Designing a minibinder against a Maricaulis DUF6916 protein

A histidine on one strand of the target, a DUF6916 domain-containing protein from Maricaulis, offers a binder both a backbone hydrogen bond and a surface to pack against. The rest of the site mixes hydrophobic strand residues, charged side chains and a proline-bearing loop. Nothing here is measured; all structures and outcomes are computational predictions.

Target sequence: MKLLEDLKPEDFETLVGKAFELDGHTVTLKKVETREAPGKKFRAPMSLVFAGPEDTGVIAGTHTLSHPDIGEHALLVHRVTDPDEPTYEIVLG

Starting minibinder, 63 residues: MKVKAPLGGEEREIEIREEDGWLLYYTEHDGKEYLLYRIEPEEAKKVPIEQILNTIKLVFPDN

Modelled complex:
């Protein structure tokens, strides 16, 4: 079982282009971005960017993200303005 | 705007700035700023700030 605190950017980078479930809706992981950690005890913050259908019903707030390789996690999700497709971001720090 | 939250077991100050259409959440460590979270202002209106702060602190209790 992977705990949220054990997830690393590498766990998601191999999954770019793959389908995840967000509250039962299929979304596709488009991008993983990492940033510099703010001290020796911190994991580098990462942004997970997903594309999905507009009709997900997702508004900013806590939603369940799942994939067989990472398990099921309740995470804060927000929309991101994108000219081409409905886009959602999850920030893990 | 500045708020305080525990990060890695220590109370740290988080500064929130609006830049280029984003609200950006920074902390300072050793004189350097680190971006911890970003969200568009209209999305931020839909989320209690406590949820954002809890997301920022979720991940890193090393000690």
């Amino acid at each position: 079982m992977k705990l949220l605190e054990d997830l690393k950017p590498e766990d998601f980078e191999t999954l770019v282009g793959k389908a995840f479930e967000l509250d039962g809706h299929t979304v596709t992981l488009k991008k993983v971005e990492t940033r510099e950690a703010p001290g020796k005890k911190f994991r580098a913050p990462m942004s997970l960017v997903f594309a999905g259908p507009e009709d997900t019903g997702v508004i900013a707030g806590t939603h369940t993200l799942s994939h067989p390789d990472i398990g099921e996690h309740a995470l804060l999700v927000h929309r991101v303005t994108d000219p081409d497709e409905p886009t959602y971001e999850i920030v893990l720090g | 705007m500045k708020v305080k939250a525990p990060l890695g077991g220590e109370e740290r100050e988080i500064e929130i700035r609006e830049e280029d259409g984003w609200l950006l959440y920074y902390t300072e460590h050793d004189g350097k700023e680190y971006l911890l979270y970003r969200i568009e202002p209209e999305e931020a209106k839909k989320v209690p700030i406590e949820q954002i702060l809890n997301t920022i602190k979720l991940v890193f209790p090393d000690n």

The binder meets the site mainly through its fourth strand, two helices and the adjoining loops. Each step applies its swaps to the best design so far.

The first step makes H29Q and L35E. Binder His29, on strand 3, rests on target Pro38, while binder Leu35, on strand 4, lies against target Arg35 and forms a backbone hydrogen bond with it. The predicted verdict is neutral for binding. Glu35 keeps those contacts and adds a salt bridge to the arginine, but Gln29 only grazes the proline. Gain and loss may cancel, and the starting design stays.

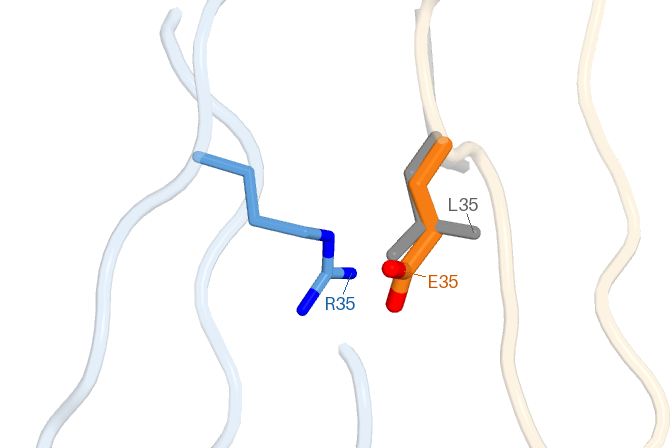
L35E beside target Arg35, with the old side chain gray, the new one orange and target residues blue. Throughout, dashed lines are the polar contacts of just the one model drawn; some don't hold up in repeat predictions, and the text doesn't count them.

Next come V59Y and D62Y. Binder Val59, in helix 2, touches target Gly93, and binder loop residue Asp62 has no steady partner. When these swaps are applied, binding should persist essentially unchanged. Tyr59 extends to target Leu4 and Leu92, while Tyr62 just brushes target Lys41. Covering more surface here seems insufficient, and neither swap is kept.

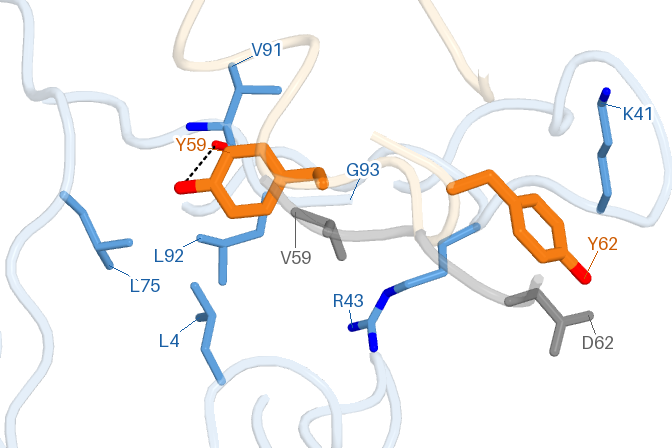
V59Y and D62Y among target residues including Leu4, Lys41, Leu92 and Gly93.

V47F and L58Y replace binder Val47, a loop residue against target Ala60 and Leu76, and binder Leu58, a helix 2 residue skimming target Leu4. In summary, the prediction is a neutral change. Phe47 adds target Gly61 and His78, and Tyr58 settles on target Leu4 and Gly93. However, binder strand 4 loses its backbone bond to target Arg35 and its packing on Leu76, perhaps offsetting the gains. The pair is set aside.

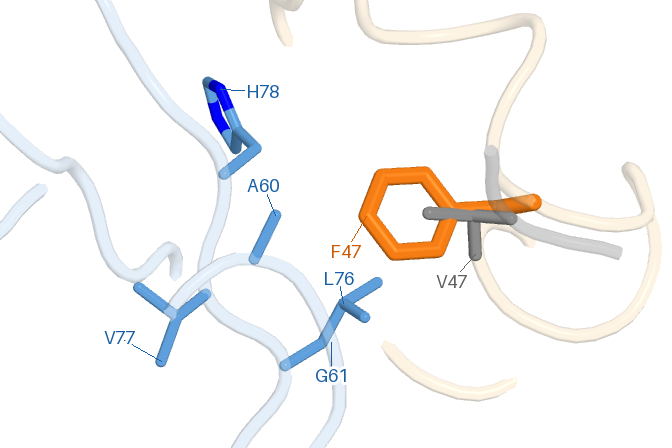
V47F with target Ala60, Gly61, Leu76, Val77 and His78.

Another step pairs L35E with F60L. Binder Leu35 sits against target Arg35, and binder loop residue Phe60 against target Phe42. In the model, this variant seems to bind about as strongly as the best design so far. Glu35 again forms its salt bridge, now without the backbone bond, and Leu60 shifts to target Glu5. Both look like exchanges of one contact for another, and neither is retained.

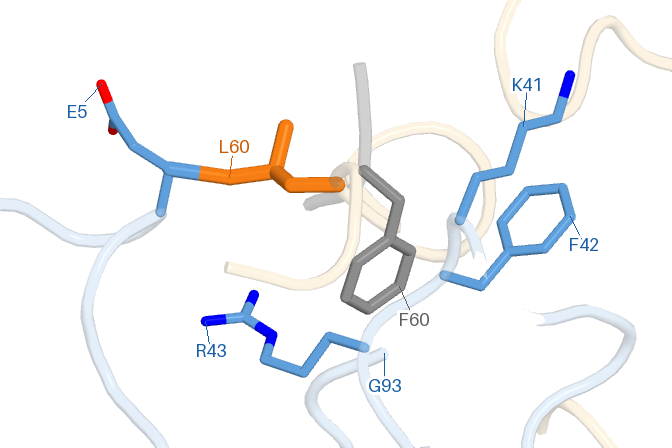
F60L with target Glu5, Lys41, Phe42, Arg43 and Gly93.

V47G and T55M alter binder Val47, on target Ala60 and Leu76, and binder Thr55, which meets the same leucine from helix 2. Given these swaps, the binder is predicted to bind far worse. No reliable bound arrangement emerges, so new contacts cannot be read. Glycine may loosen the loop, or the long methionine may crowd the interface. Both are dropped.

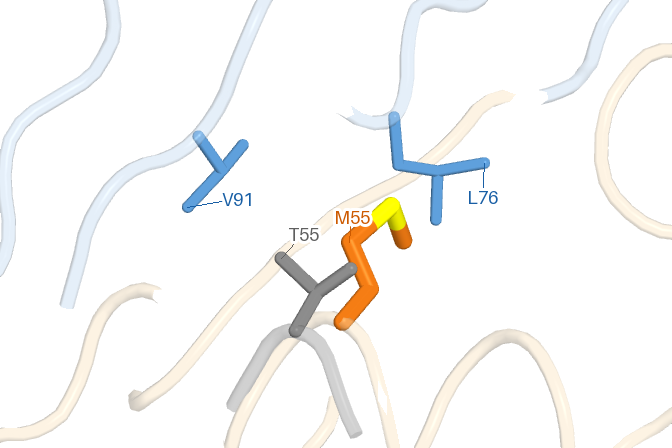
T55M laid onto the earlier design's pose, near target Leu76 and Val91.

R38K comes with Q51L. Binder Arg38, on strand 4, forms salt bridges with target Glu33 and Glu89 and a backbone bond to target His78, close to the like charge of target Arg35. Binder Gln51, in helix 2, grazes target Gly61, Thr62 and Leu76. The computed verdict is neutral for binding. Lys38 preserves the bridges and backbone bond, so it appears an adequate substitute, while Leu51 packs against target Leu76 without evident benefit. Neither carries forward.

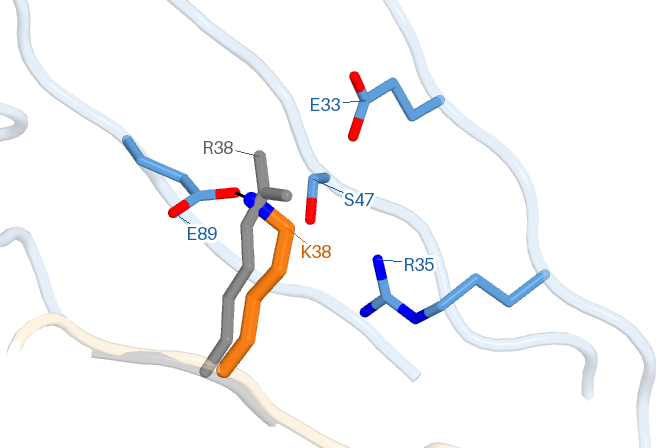
R38K with target Glu33, Arg35, Ser47 and Glu89.

L35T and E40Q change binder Leu35, beside target Arg35, and binder loop residue Glu40, which rests on target Val80 and Thr81 and hydrogen-bonds to that threonine's backbone and side chain. With both applied, predicted binding should stay about level. Thr35 keeps the packing but loses the backbone bond. Gln40 keeps its hydrogen bonds, suggesting that they need no negative charge. The starting design stands.

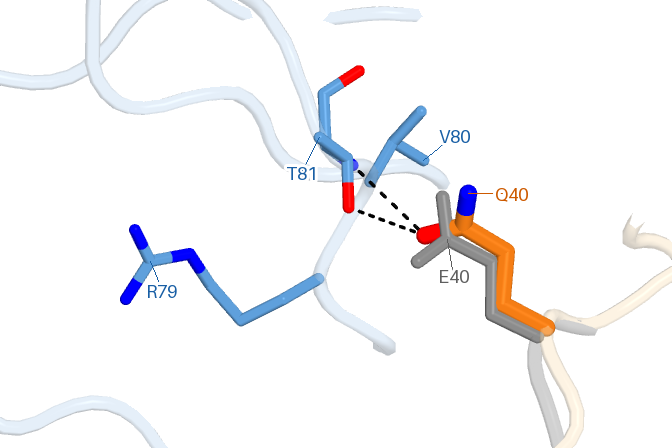
E40Q with target Arg79, Val80 and Thr81.

V59I and F60W enlarge binder Val59 and Phe60, which touch target Gly93 and Phe42 respectively. The prediction amounts to a neutral change. Ile59 adds target Val91 and Leu92, while Trp60 adds target Pro38 and a hydrogen bond to the backbone of target Arg43. The contacts do not explain why this brings no gain, and the swaps are left behind.

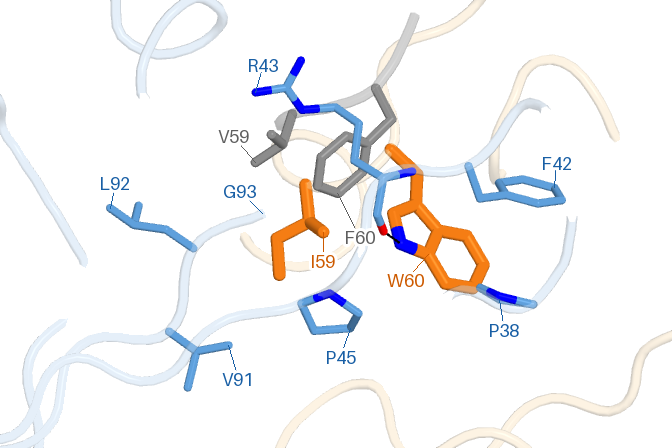
V59I and F60W with target residues including Pro38, Phe42, Arg43, Val91 and Leu92.

Y37H and R38Y change neighbors on strand 4. Binder Tyr37 covers target Leu76 and Val91, and binder Arg38 engages target Glu33, Glu89 and His78. The modelled variant seems to bind less strongly than the best design so far. His37 retains only the valine. Tyr38 lies on target Arg35, Pro45 and Val91, without the salt bridges or the backbone bond to His78. The strand probably sits less securely, though either swap could be responsible. Both are discarded.

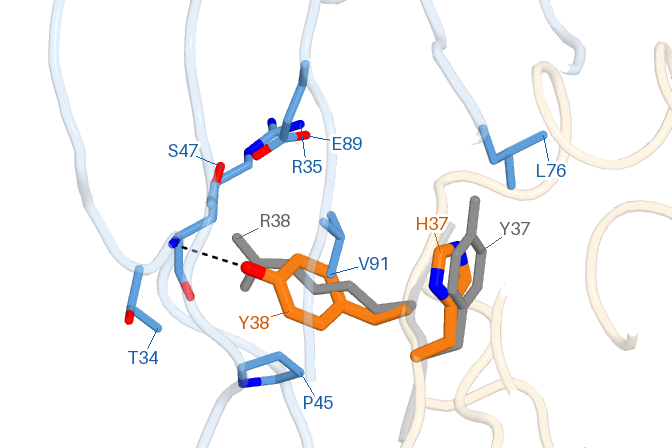
R38Y and Y37H near target Arg35, Pro45, Leu76, Glu89 and Val91, with the old binder laid onto the new pose.

L35W is tried with E43P. Binder Leu35 adjoins target Arg35, while binder Glu43, in helix 1, touches target His78 and Arg79 and bonds to the latter's backbone. If given this pair, the binder is expected to bind worse. Trp35 keeps the leucine's contacts, but Pro43 scarcely reaches target Ala60 and Arg79, and binder Lys46 comes off that alanine. Proline cannot make the side-chain hydrogen bond and may shift the helix, making it the likelier cause. The pair is rejected.

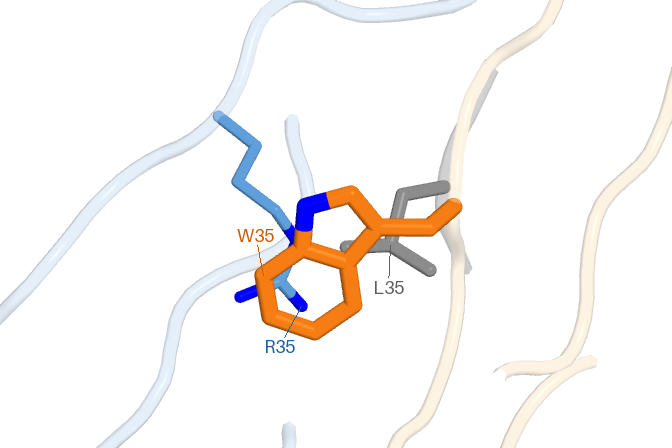
L35W beside target Arg35.

R12Y and R38E replace binder Arg12, which reaches target Phe42 from strand 2, and binder Arg38, the partner of target Glu33 and Glu89. The verdict from the prediction is neutral. Tyr12 hardly meets the phenylalanine. Glu38 lies near the like charge of target Glu89, but pairs with target Arg35 and keeps the backbone bond to His78. This mixed patch apparently offers a partner to either charge. Neither swap is adopted.

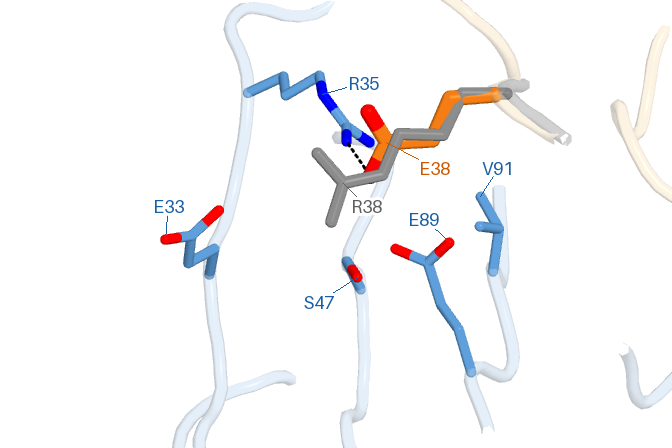
R38E with target Glu33, Arg35, Ser47, Glu89 and Val91.

E43R and K46Y both fall in binder helix 1, where Glu43 meets target His78 and Arg79, and Lys46 meets target Ala60. When they are applied, predicted binding should strengthen. Both new side chains lie against target Ile59 and Ala60, and Arg43 hydrogen-bonds to target Thr81 despite the nearby positive charge of target Arg79. Better cover of this small hydrophobic patch plausibly helps, although the swaps cannot be credited separately. Both carry forward.

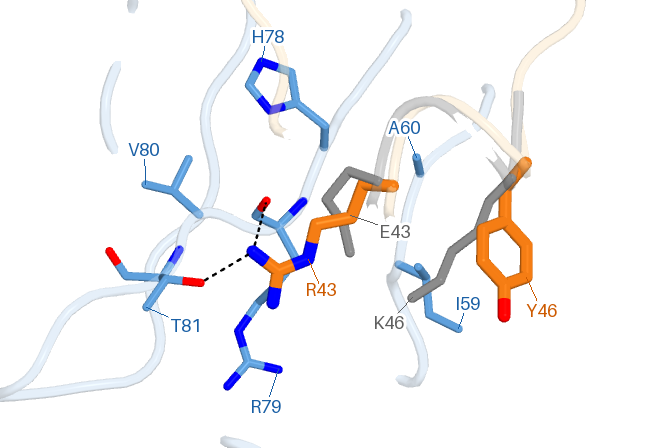
E43R and K46Y with target Ile59, Ala60, His78, Arg79, Val80 and Thr81.

On that design come H29Q and T55V. Binder His29 rests on target Pro38, and binder Thr55 now only skims target Leu76 and Val91. In summary, an improvement is predicted. Gln29 stays on the proline, Val55 packs against both hydrophobic residues, and binder Leu58 gains target Gly93. Valine trades threonine's hydroxyl for a methyl at similar size, which likely suits this nonpolar surface. H29Q earlier belonged to a neutral pair, hinting at T55V as the cause without isolating it. Both are kept.

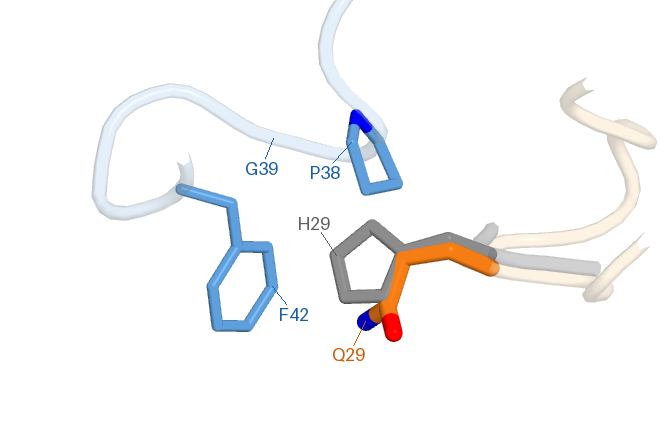
H29Q with target Pro38, Gly39 and Phe42.

Y34M and R38Q return to strand 4. Binder Tyr34 lies along target Glu36, Ala37 and Pro38, and binder Arg38 holds target Glu33, Glu89 and His78. By prediction, this variant seems to bind far less strongly than the best design so far. It cannot be placed on the target with confidence. Removing a broad ring and a charge together may leave the strand poorly anchored, and both swaps are dropped.

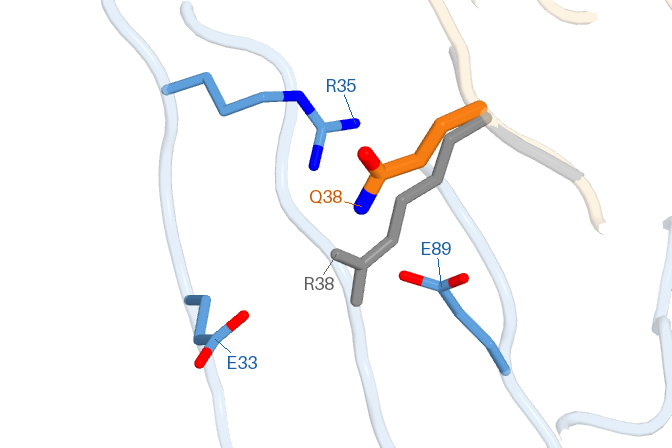
R38Q laid onto the earlier design's pose, near target Glu33, Arg35 and Glu89.

Q29E and L35I change binder Gln29, on target Pro38, and binder Leu35, on target Arg35. With these swaps, the binder is expected to bind worse. Glu29 only brushes the proline, and Ile35 loses the backbone bond. That bond also disappears in neutral steps, so it is an incomplete explanation; placing a charge beside the nonpolar proline may contribute. Neither swap stays.

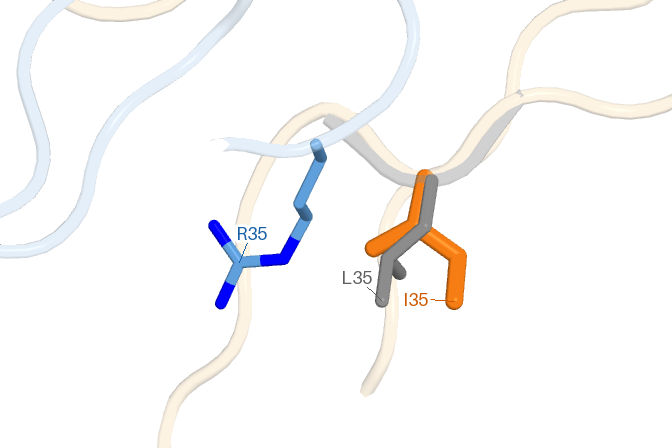
L35I beside target Arg35.

Y34F and Y37F remove the hydroxyls from binder Tyr34, along target Glu36 to Pro38, and binder Tyr37, over target Leu76 and Val91. The predicted verdict is destabilizing for binding. Both rings keep their partners, although binder Arg43 loses target Ile59. The contacts at the swapped positions do not explain the result, and the tyrosines remain.

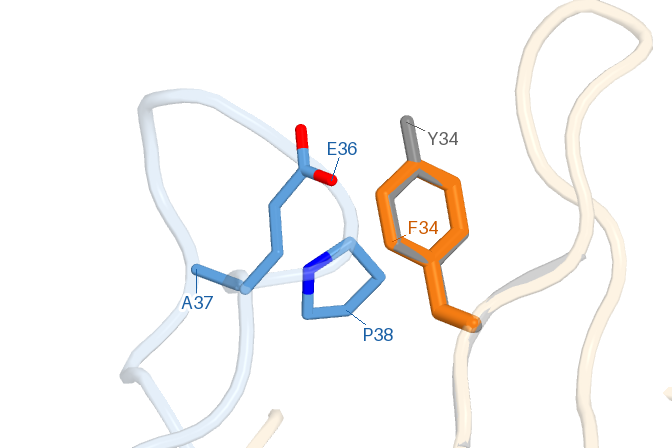
Y34F with target Glu36, Ala37 and Pro38.

R43H and V47Y replace binder Arg43, which spans target Ile59, Ala60, Arg79 and Thr81, and binder Val47, on target Ala60 and Leu76. When they are applied, computed binding should weaken greatly. His43 keeps only packing against the arginine. Tyr47 adds target His78 and bonds to the backbones of target Ile59 and Val77, but elsewhere binder Arg12, Gln29 and Tyr37 lose packing. Since phenylalanine was tolerated at position 47, bulk alone is an unlikely cause; the lost arginine or a shift to accommodate the hydroxyl may matter more. Both swaps are discarded.

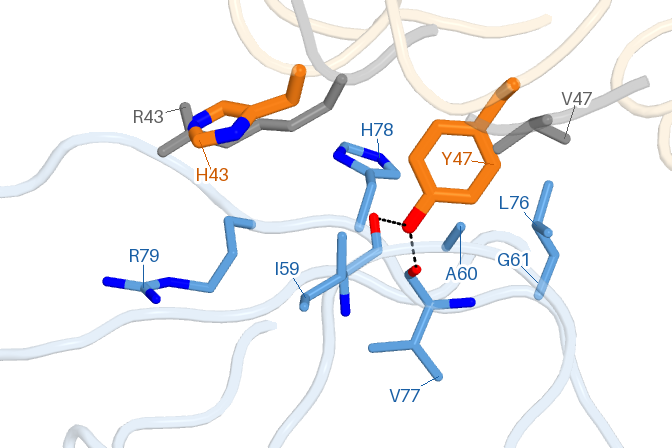
V47Y and R43H with target residues including Ile59, Ala60, Leu76, Val77 and Arg79.

T27V and P48S alter binder Thr27, on strand 3 and now just grazing target Pro38, and binder Pro48, a loop residue with no steady target contact. The prediction comes out as an improvement. Val27 still only grazes the proline, and Ser48 finds no partner. Binder Gln51 gains target Leu76 as binder Val47 leaves it, and binder Arg38 loses its bridge to target Glu33. These contacts do not explain the gain, which might arise within the binder's own fold. Both swaps are kept.

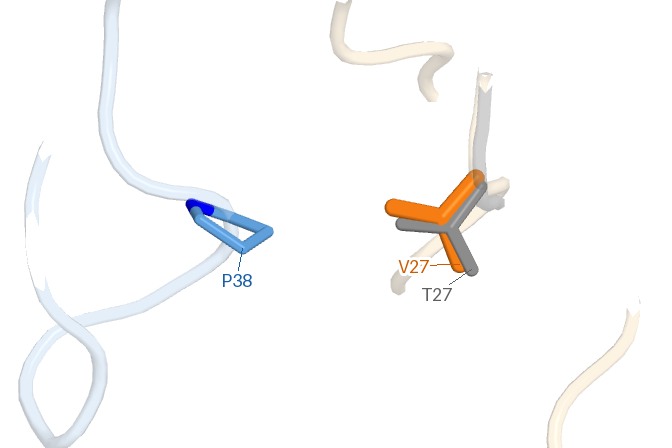
T27V beside target Pro38.

L35F and I52A change binder Leu35, against target Arg35, and binder Ile52, a helix 2 residue that scarcely reaches target Leu76. The modelled variant seems to bind much less strongly than the best design so far. No dependable complex is found. Shortening the isoleucine may hollow out the binder's core, or a ring may fit poorly at position 35, where tryptophan also belonged to a losing pair. Neither is adopted.

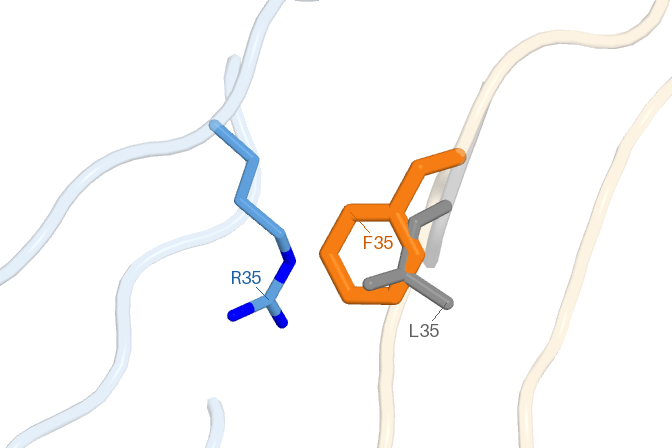
L35F laid onto the earlier design's pose, beside target Arg35.

The best design overall carries T27V, H29Q, E43R, K46Y, P48S and T55V. It is predicted to bind far better than the start, with a confidently modelled interface.

Final sequence: MKVKAPLGGEEREIEIREEDGWLLYYVEQDGKEYLLYRIEPERAKYVSIEQILNVIKLVFPDN

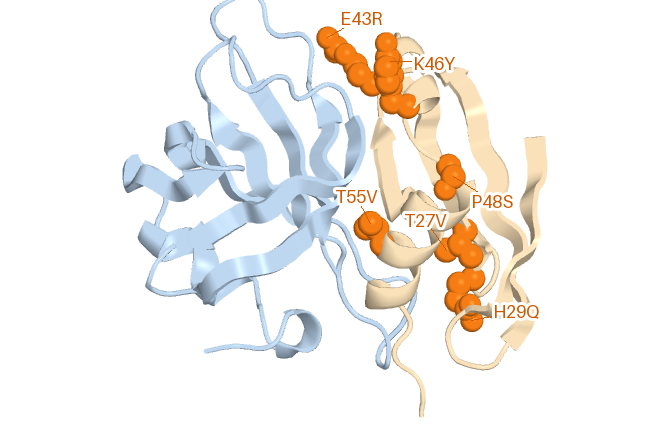
The whole final complex, with the target pale blue, the binder pale orange and the side chains that differ from the start as orange spheres.

The predictions favor a binder anchored through strand 4, with tyrosine at position 34 along target Glu36 to Pro38, leucine at 35 against target Arg35, and tyrosine at 37 on target Val91. Binder position 38 accepts either charge in variants that keep its backbone bond to target His78, and position 40 suits glutamate or glutamine bonding to target Thr81. Around that strand, the favored binder has Arg43 and Tyr46 covering the target's Ile59 and Ala60 patch, a compact hydrophobic Val55 on target Leu76 and Val91, and an uncharged Gln29 on target Pro38. Binder Val27 and Ser48 are favored together for reasons that remain unclear.

Extra bulk at binder positions 58 to 62 and an added salt bridge at 35 bring no predicted gain. Because every swap was tested in a pair, the cautions are tentative: the predictions favor avoiding replacement of the strand 4 tyrosines, an uncharged residue at 38, proline or histidine at 43, glutamate at 29, isoleucine or aromatic rings at 35, glycine or tyrosine at 47, alanine at 52 and methionine at 55.